Nanobody design against bovine spermadhesin Z13

A phenylalanine in a loop, just past the end of a strand, is the landmark of this site on spermadhesin Z13 from Bos taurus. Tyrosines and aliphatic side chains lie nearby, along with several acidic residues. All structures and outcomes here come from computed predictions of the interface, not from measurements.

Target sequence: DSTDGLLVKDKYLCGDLYGEEYGVIFPYLGLKTECLWTIKMDPLYRILLTVRDVHENCNKESLEIIEGPPESSNSRKICDTSHAEYTSCTNTMTVKYTRKPNHPAPDFFLIFRRVL

Starting nanobody: QVQLQESGGGLVQPGGSLRLSCAASGFKLSDHFVYWVRQAPEKGLEWVSTILNKGSKTYYKDSVKGRFTVSRDNAKNTLYLQMNSLKPEDAAQYYCAKHPHDQVVIYVSDSNRDYRGQGTQVTVSS

Here is the predicted structure of the unmutated complex.
């Protein structure tokens, strides 16, 4: 959109690097098809991630919990759960969301906490 | 100037109800993600509920889901939190808030990264 390009504001974030002790990440409402949220704490801490309201069609979209940075191979995919909790083995955890083009925005949200 | 003012707190018995209000000025609630957080004595801030800016999509922490209802009246530029079936653990200072940059992500921490008011106290009798 040429008009919107002159007034560039990134209204919706599709992933970032987070280090706060406690946060809530709400669904991405924009048009991108891949989002990466990486949570990294000081080395001695671990991360408790709570994933809520996952009602995903895993044929057309994917929510993936990755132990460590985005390139790590240690991951699991989740579908259709109202509540799931994961405690990281290291100080880093990544959530990867992908969807096919034109698939509706997701409903899930994430809560992360620092733990020992 | 962005301002938020909470009201409607008070003392109730367990099982009772309260309706909190948050009057906003300096911005339109319909253009922003707004949310409720709370803080009990000697505890950190805790996220309670969020309403998205364009629809009626709402989100709740697990312990209040089914008991609390967040809503917005755009004509009055006011956010509400209807609290039913109140429990002693719901007692806290309640704040409404918005993130300064219209971001989907809310950091709920001691560092002030949002705009919020002075709060309104909810006390549930022992």
């Amino acid at each position: 959109d040429s008009t919107d390009g002159l007034l560039v504001k990134d209204k919706y974030l599709c992933g970032d690097l987070y280090g706060e002790e406690y946060g809530v990440i709400f669904p991405y409402l924009g048009l991108k098809t891949e989002c990466l949220w990486t949570i990294k704490m000081d080395p001695l801490y671990r991360i408790l991630l709570t994933v809520r309201d996952v009602h995903e069609n895993c044929n057309k979209e994917s929510l993936e919990i990755i132990e460590g940075p985005p390139e790590s191979s240690n991951s699991r995919k989740i579908c259709d759960t109202s509540h799931a909790e994961y405690t990281s083995c290291t100080n880093t955890m990544t959530v990867k969301y992908t969807r096919k083009p034109n698939h509706p925005a997701p409903d899930f949200f994430l809560i992360f906490r620092r733990v020992l | 100037q962005v301002q938020l003012q909470e009201s409607g707190g008070g003392l109730v018995q367990p099982g009772g109800s309260l309706r909190l209000s948050c009057a906003a000025s300096g911005f339109k609630l319909s253009d922003h993600f707004v949310y409720w957080v709370r803080q009990a004595p000697e505890k950190g801030l805790e996220w309670v509920s969020t309403i998205l800016n364009k629809g009626s999509k709402t989100y709740y922490k697990d312990s209040v889901k089914g008991r609390f209802t967040v809503s917005r009246d755009n004509a009055k530029n006011t956010l509400y939190l209807q609290m039913n079936s109140l429990k002693p653990e719901d007692a806290a200072q309640y704040y409404c808030a918005k993130h300064p940059h219209d971001q989907v992500v809310i950091y709920v921490s001691d560092s002030n990264r949002d705009y919020r008011g002075q709060g309104t106290q909810v006390t549930v009798s022992s």

Residues are numbered sequentially along each chain, not by an antibody scheme, and substitutions are always in the binder. At the start, target Phe26 touches the binder's framework Trp47, CDR2 Thr50 and Tyr59, and CDR3 Ile106, whose backbone also hydrogen-bonds to that of target Val24. Each candidate is built on the best design so far and compared with it.

The first candidate combines Tyr59→His in CDR2 with Val104→Ala and Ile106→Pro in CDR3, and is a poorer predicted binder. Proline has no amide hydrogen, and the backbone bond to target Val24 disappears. The binder shifts, and its positions 47, 50, 59 and 106 all leave target Phe26. New hydrogen bonds, from His59 to target Asp53 and from Ala104 to target Tyr18, apparently do not compensate.

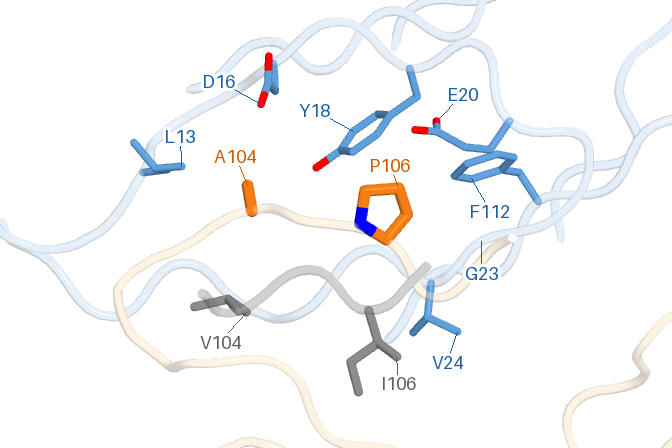
Ile106→Pro and Val104→Ala near target Tyr18 and Val24, with old side chains gray, new ones orange and target residues blue. Only one of the repeated predictions is pictured each time, with dashes for its possible hydrogen bonds; the description keeps to bonds found in a majority of the models.

Phe33→Leu in CDR1 with Ile106→Val leaves predicted binding about the same. Valine, branched like isoleucine, keeps both the backbone bond to target Val24 and the contact with Phe26. Leu33 gives up target Leu29 and only grazes Phe26. The starting design is retained.

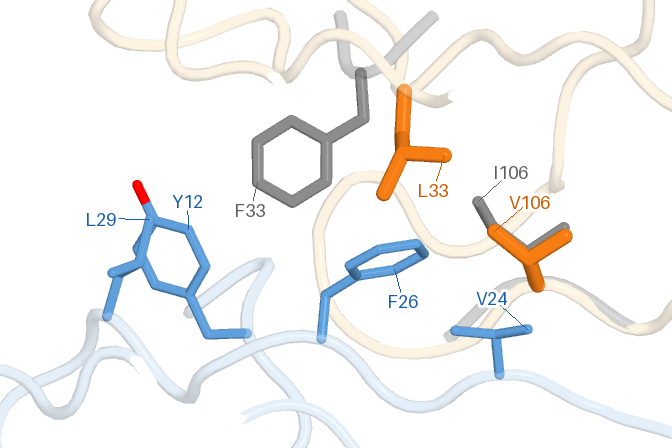
Ile106→Val and Phe33→Leu with target Val24, Phe26 and Leu29.

The CDR3 pair Asp102→Gly and Val104→Asn is computed to be favorable. Val104 only brushes target Val24 and Phe26, whereas Asn104 hydrogen-bonds to the Phe26 backbone through both its main chain and its side chain, and rests against target Tyr28. Gly102 loses just a faint contact with target Lys11. The new bonds plausibly explain the gain, although glycine's flexibility may also help the loop settle. Both substitutions are carried forward.

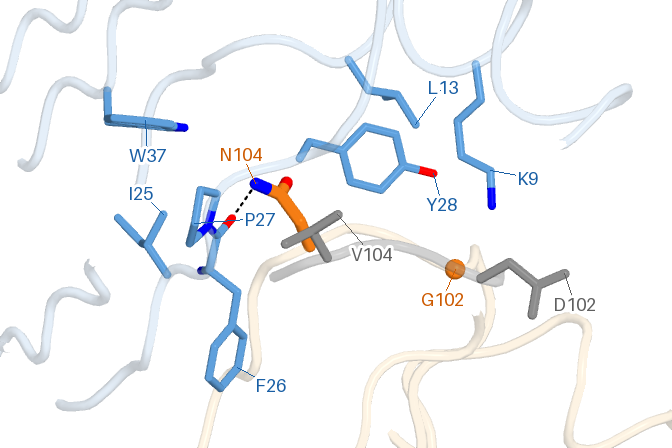
Val104→Asn and Asp102→Gly with target Phe26, Pro27 and Tyr28.

With Asn53→Pro in CDR2 and Ile106→Ala and Tyr107→Leu in CDR3, predicted binding is essentially unchanged. Even alanine at 106 preserves the bond to target Val24 and reaches Phe26. Leu107 takes over the tyrosine's contacts with target Tyr18 and Glu20 and adds Phe112. Pro53 finds target Tyr12 and Leu29, but binder Tyr59 leaves Phe26, so gains and losses may cancel. None is kept.

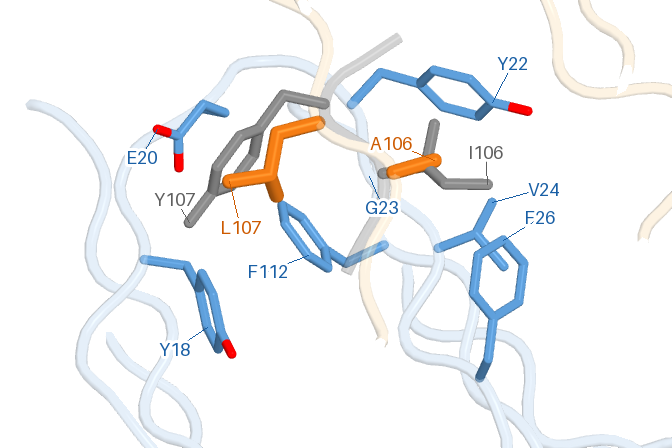
Tyr107→Leu and Ile106→Ala with target Tyr18, Glu20, Val24 and Phe26.

The candidate carrying Thr50→Val, Gln103→Phe and Tyr107→Ser is probably a poorer predicted binder. Val50 stays on target Phe26, and Phe103 in CDR3 gains target Lys11 and Leu13. Ser107 still touches target Tyr18 and now hydrogen-bonds to Glu20, but offers much less nonpolar surface. That could matter, as could binder Val105 slipping off target Tyr18.

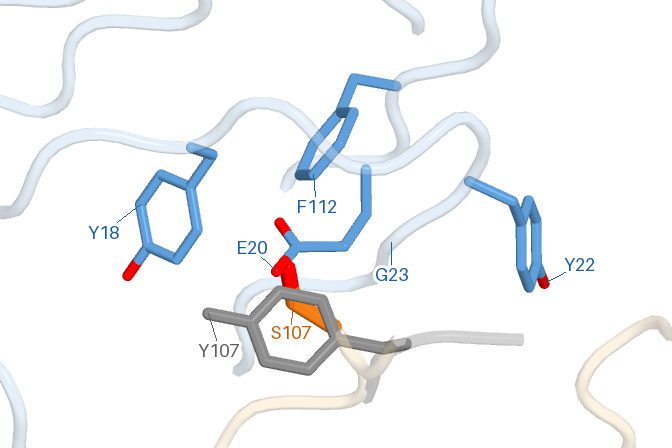
Tyr107→Ser beside target Tyr18 and Glu20.

Asn53→Arg, Asn104→Tyr and Val105→Leu together make predicted binding far weaker. The model cannot place this nanobody reliably, so there are no new contacts to interpret. Tyrosine may be unable to reproduce the asparagine's bonding to target Phe26, or leucine may fit poorly where Val105 meets target Tyr18 and Ile25. Arg53 cannot be ruled out either.

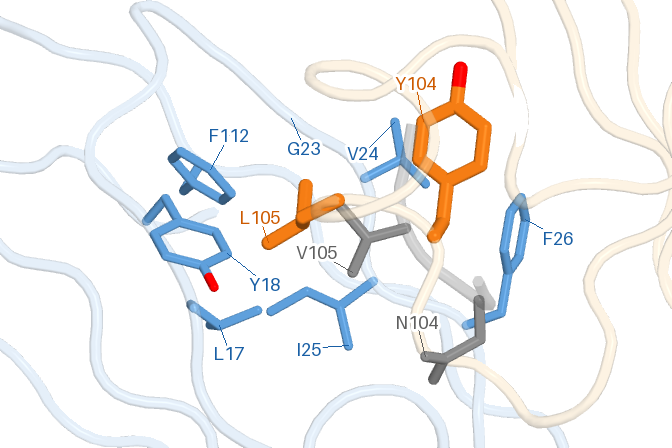
Val105→Leu and Asn104→Tyr with target Tyr18, Ile25 and Phe26.

Tyr59→Phe, Gly102→Trp and Ser109→Tyr are computed to be neutral as a set. Phe59 holds target Phe26 and Phe109 without the hydroxyl, suggesting that the ring does the work. Trp102 reaches target Lys11, Tyr12 and Leu13. In CDR3, Ser109 hydrogen-bonds to the target backbone at Glu21 and Tyr22, while the tyrosine does so from Gly19 to Glu21. Lost salt bridges to target Asp53 and Asp107 may offset the added surface, and the set is dropped.

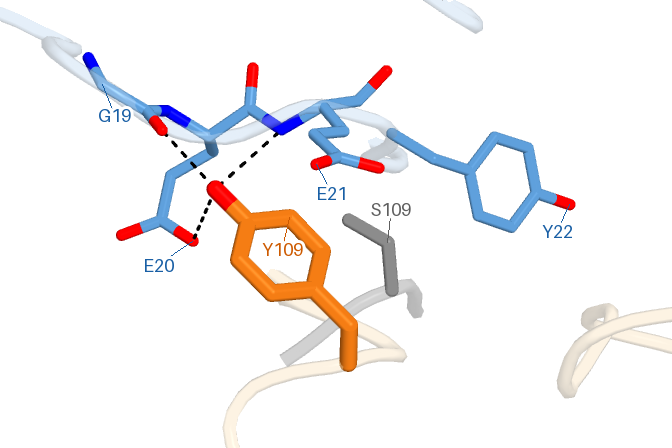
Ser109→Tyr along target Gly19, Glu20, Glu21 and Tyr22.

A candidate with Lys54→Tyr in CDR2 and Tyr107→Leu is predicted to bind about as well as the best design so far. Position 54 trades target Thr3 for Lys11 and Leu29, and Leu107 again covers target Tyr18, Glu20 and Phe112. Binder Lys57 loses its salt bridge to target Asp107. A ring at binder position 107 seems dispensable, but neither substitution is adopted.

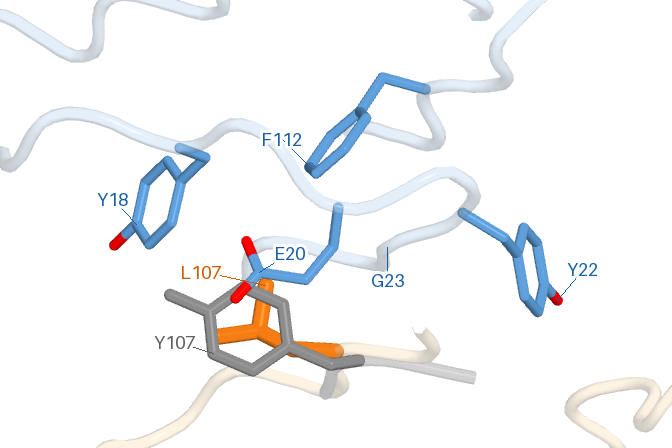
Tyr107→Leu among target Tyr18, Glu20 and Phe112.

Asn104→Met with Ser109→Tyr gives a far poorer predicted binder. Methionine has no side-chain amide, and it lies against target Asp10 with the bonds to Phe26 gone. Binder Ile106 loses its backbone bond to target Val24, and Tyr109 only skims target Glu20 and Tyr22. Since Tyr109 is tolerated in an earlier combination, the loss of Asn104 is the likelier cause.

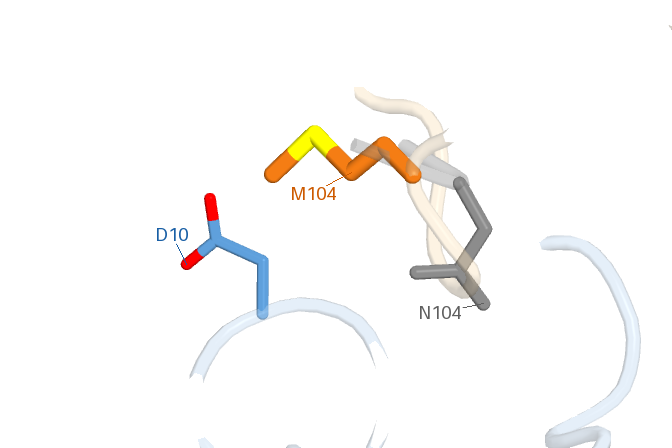
Asn104→Met near target Asp10, with the old binder laid onto the new pose.

Predicted binding holds level with Thr50→Tyr and Tyr107→Arg. Tyr50 remains against target Phe26. Arg107 suits its acidic surroundings, forming salt bridges with target Asp16 and Glu20 while still lying on Tyr18. However, the bridges from binder Lys57 and Lys65 break as the pose moves, so charge pairs seem merely to be exchanged. The best design so far stands.

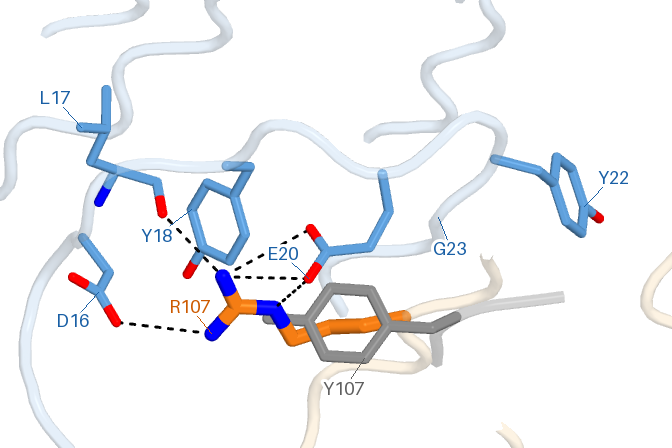
Tyr107→Arg with target Asp16, Tyr18 and Glu20.

Combining Ile106→Leu and Ser109→Tyr is computed to be unfavorable. Leucine, which branches farther from the backbone, keeps the bond to target Val24 but no longer touches Phe26. Tyr109 leans on target Glu20 without the serine's hydrogen bonds to Glu21 and Tyr22. Either loss could account for the result.

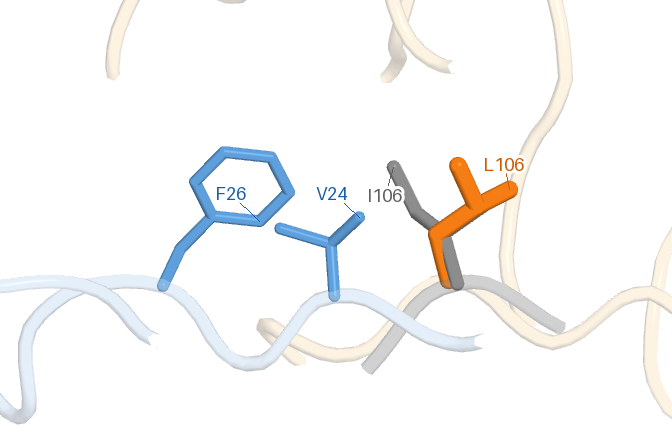
Ile106→Leu beside target Val24 and Phe26.

Lys54→Asn together with Tyr107→Ile gives a better predicted binder. Asn54 leaves target Thr3 and lightly touches Leu29, while Ile107 meets target Tyr18 and Glu20 just as the tyrosine does. The pose adjusts, but the contacts do not explain the gain or show which substitution supplies it. Both are carried forward.

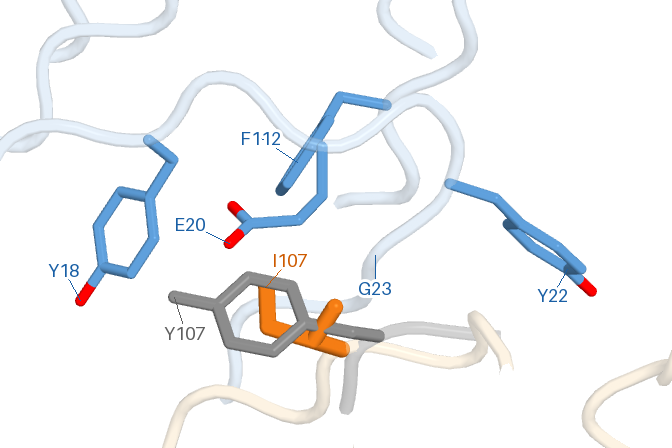
Tyr107→Ile beside target Tyr18 and Glu20.

With Phe33→Leu and the CDR3 substitutions Pro100→Lys and His101→Lys, predicted binding is slightly stronger. Leu33 keeps target Phe26 and lets go of Tyr12, and neither lysine makes a lasting target contact. The source of this small gain is unclear, particularly as Leu33 also appears in an earlier neutral candidate. All three join the best design so far.

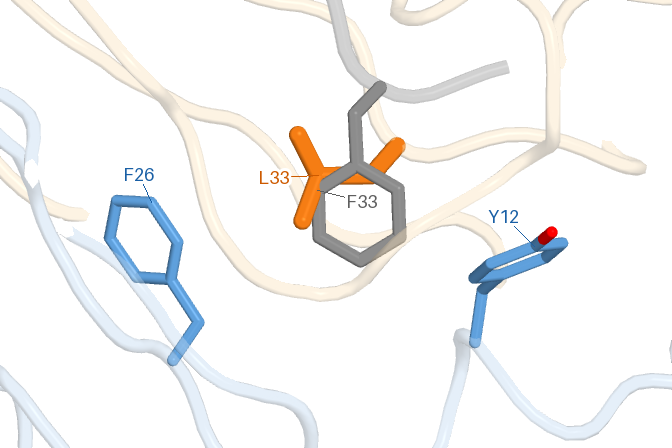
Phe33→Leu with target Tyr12 and Phe26.

The candidate with Lys101→Asp and Ile106→Thr is predicted to bind worse. Position 101 still has no settled partner. Threonine preserves the backbone bond to target Val24 but loses the side-chain packing against Val24 and Phe26, and binder Asn104 loses its side-chain bond to Phe26. A hydroxyl probably suits this nonpolar patch poorly, although the charge reversal may contribute.

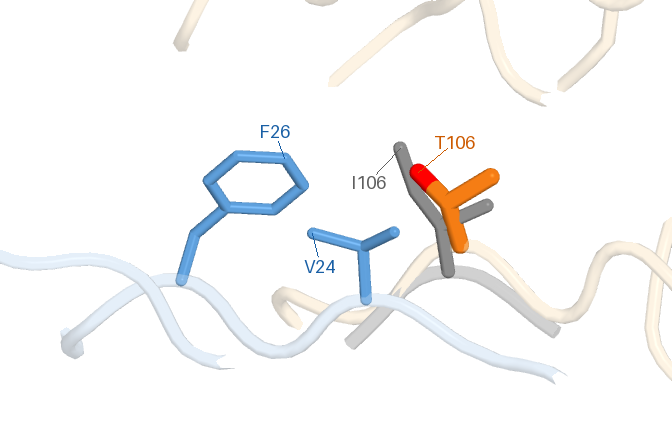
Ile106→Thr beside target Val24 and Phe26.

Gly55→Ser in CDR2 with Ile106→Val makes no appreciable difference to predicted binding. Neither residue at 55 engages the target steadily, and valine again keeps the bond to target Val24 and the contact with Phe26. Binder Asn104 loses its side-chain bond here too, which suggests that this loss alone does not explain the threonine result. Neither substitution is kept.

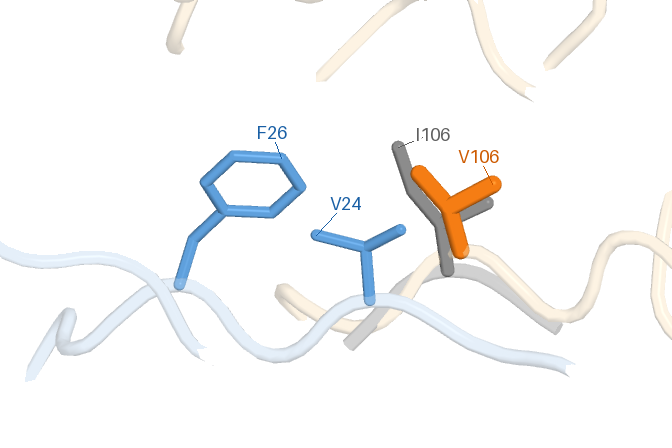
Ile106→Val beside target Val24 and Phe26.

The best design overall carries Phe33→Leu, Lys54→Asn, Pro100→Lys, His101→Lys, Asp102→Gly, Val104→Asn and Tyr107→Ile. It is predicted to bind far better than the starting nanobody, and its interface is modelled with confidence.

Final sequence: QVQLQESGGGLVQPGGSLRLSCAASGFKLSDHLVYWVRQAPEKGLEWVSTILNNGSKTYYKDSVKGRFTVSRDNAKNTLYLQMNSLKPEDAAQYYCAKHKKGQNVIIVSDSNRDYRGQGTQVTVSS

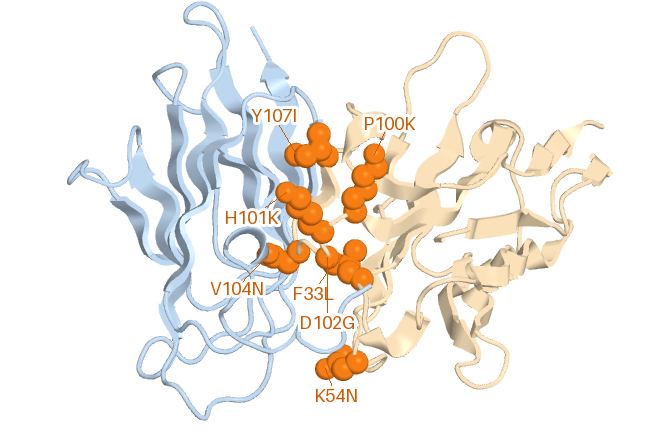
The final complex, with the target pale blue, the binder pale orange and side chains that differ from the start as orange spheres.

The predictions favor a CDR3 that pairs backbone to backbone with the target: binder Asn104 with target Phe26, Ile106 with target Val24, and Val108 and Ser109 with target Tyr22. Asparagine is the favored residue at 104, introduced alongside Gly102. Position 106 calls for a nonpolar side chain that reaches target Phe26, as isoleucine, valine and alanine do. Binder position 107 accepts several side chains large enough to cover target Tyr18 and Glu20, with isoleucine in the best combination.

Around that loop, the favored design encloses target Phe26 with binder Leu33, Trp47, Thr50, Leu52 and an aromatic ring at 59. Binder Lys57, Asp62, Lys65 and Arg113 form salt bridges with target Asp107, Arg52, Asp53 and Glu20, respectively. The predictions argue against methionine or tyrosine at 104, against proline, leucine or threonine at 106, and probably against serine at 107, though each is seen only with other substitutions. Extra contacts at the rim bring little predicted benefit when existing ones are lost in exchange.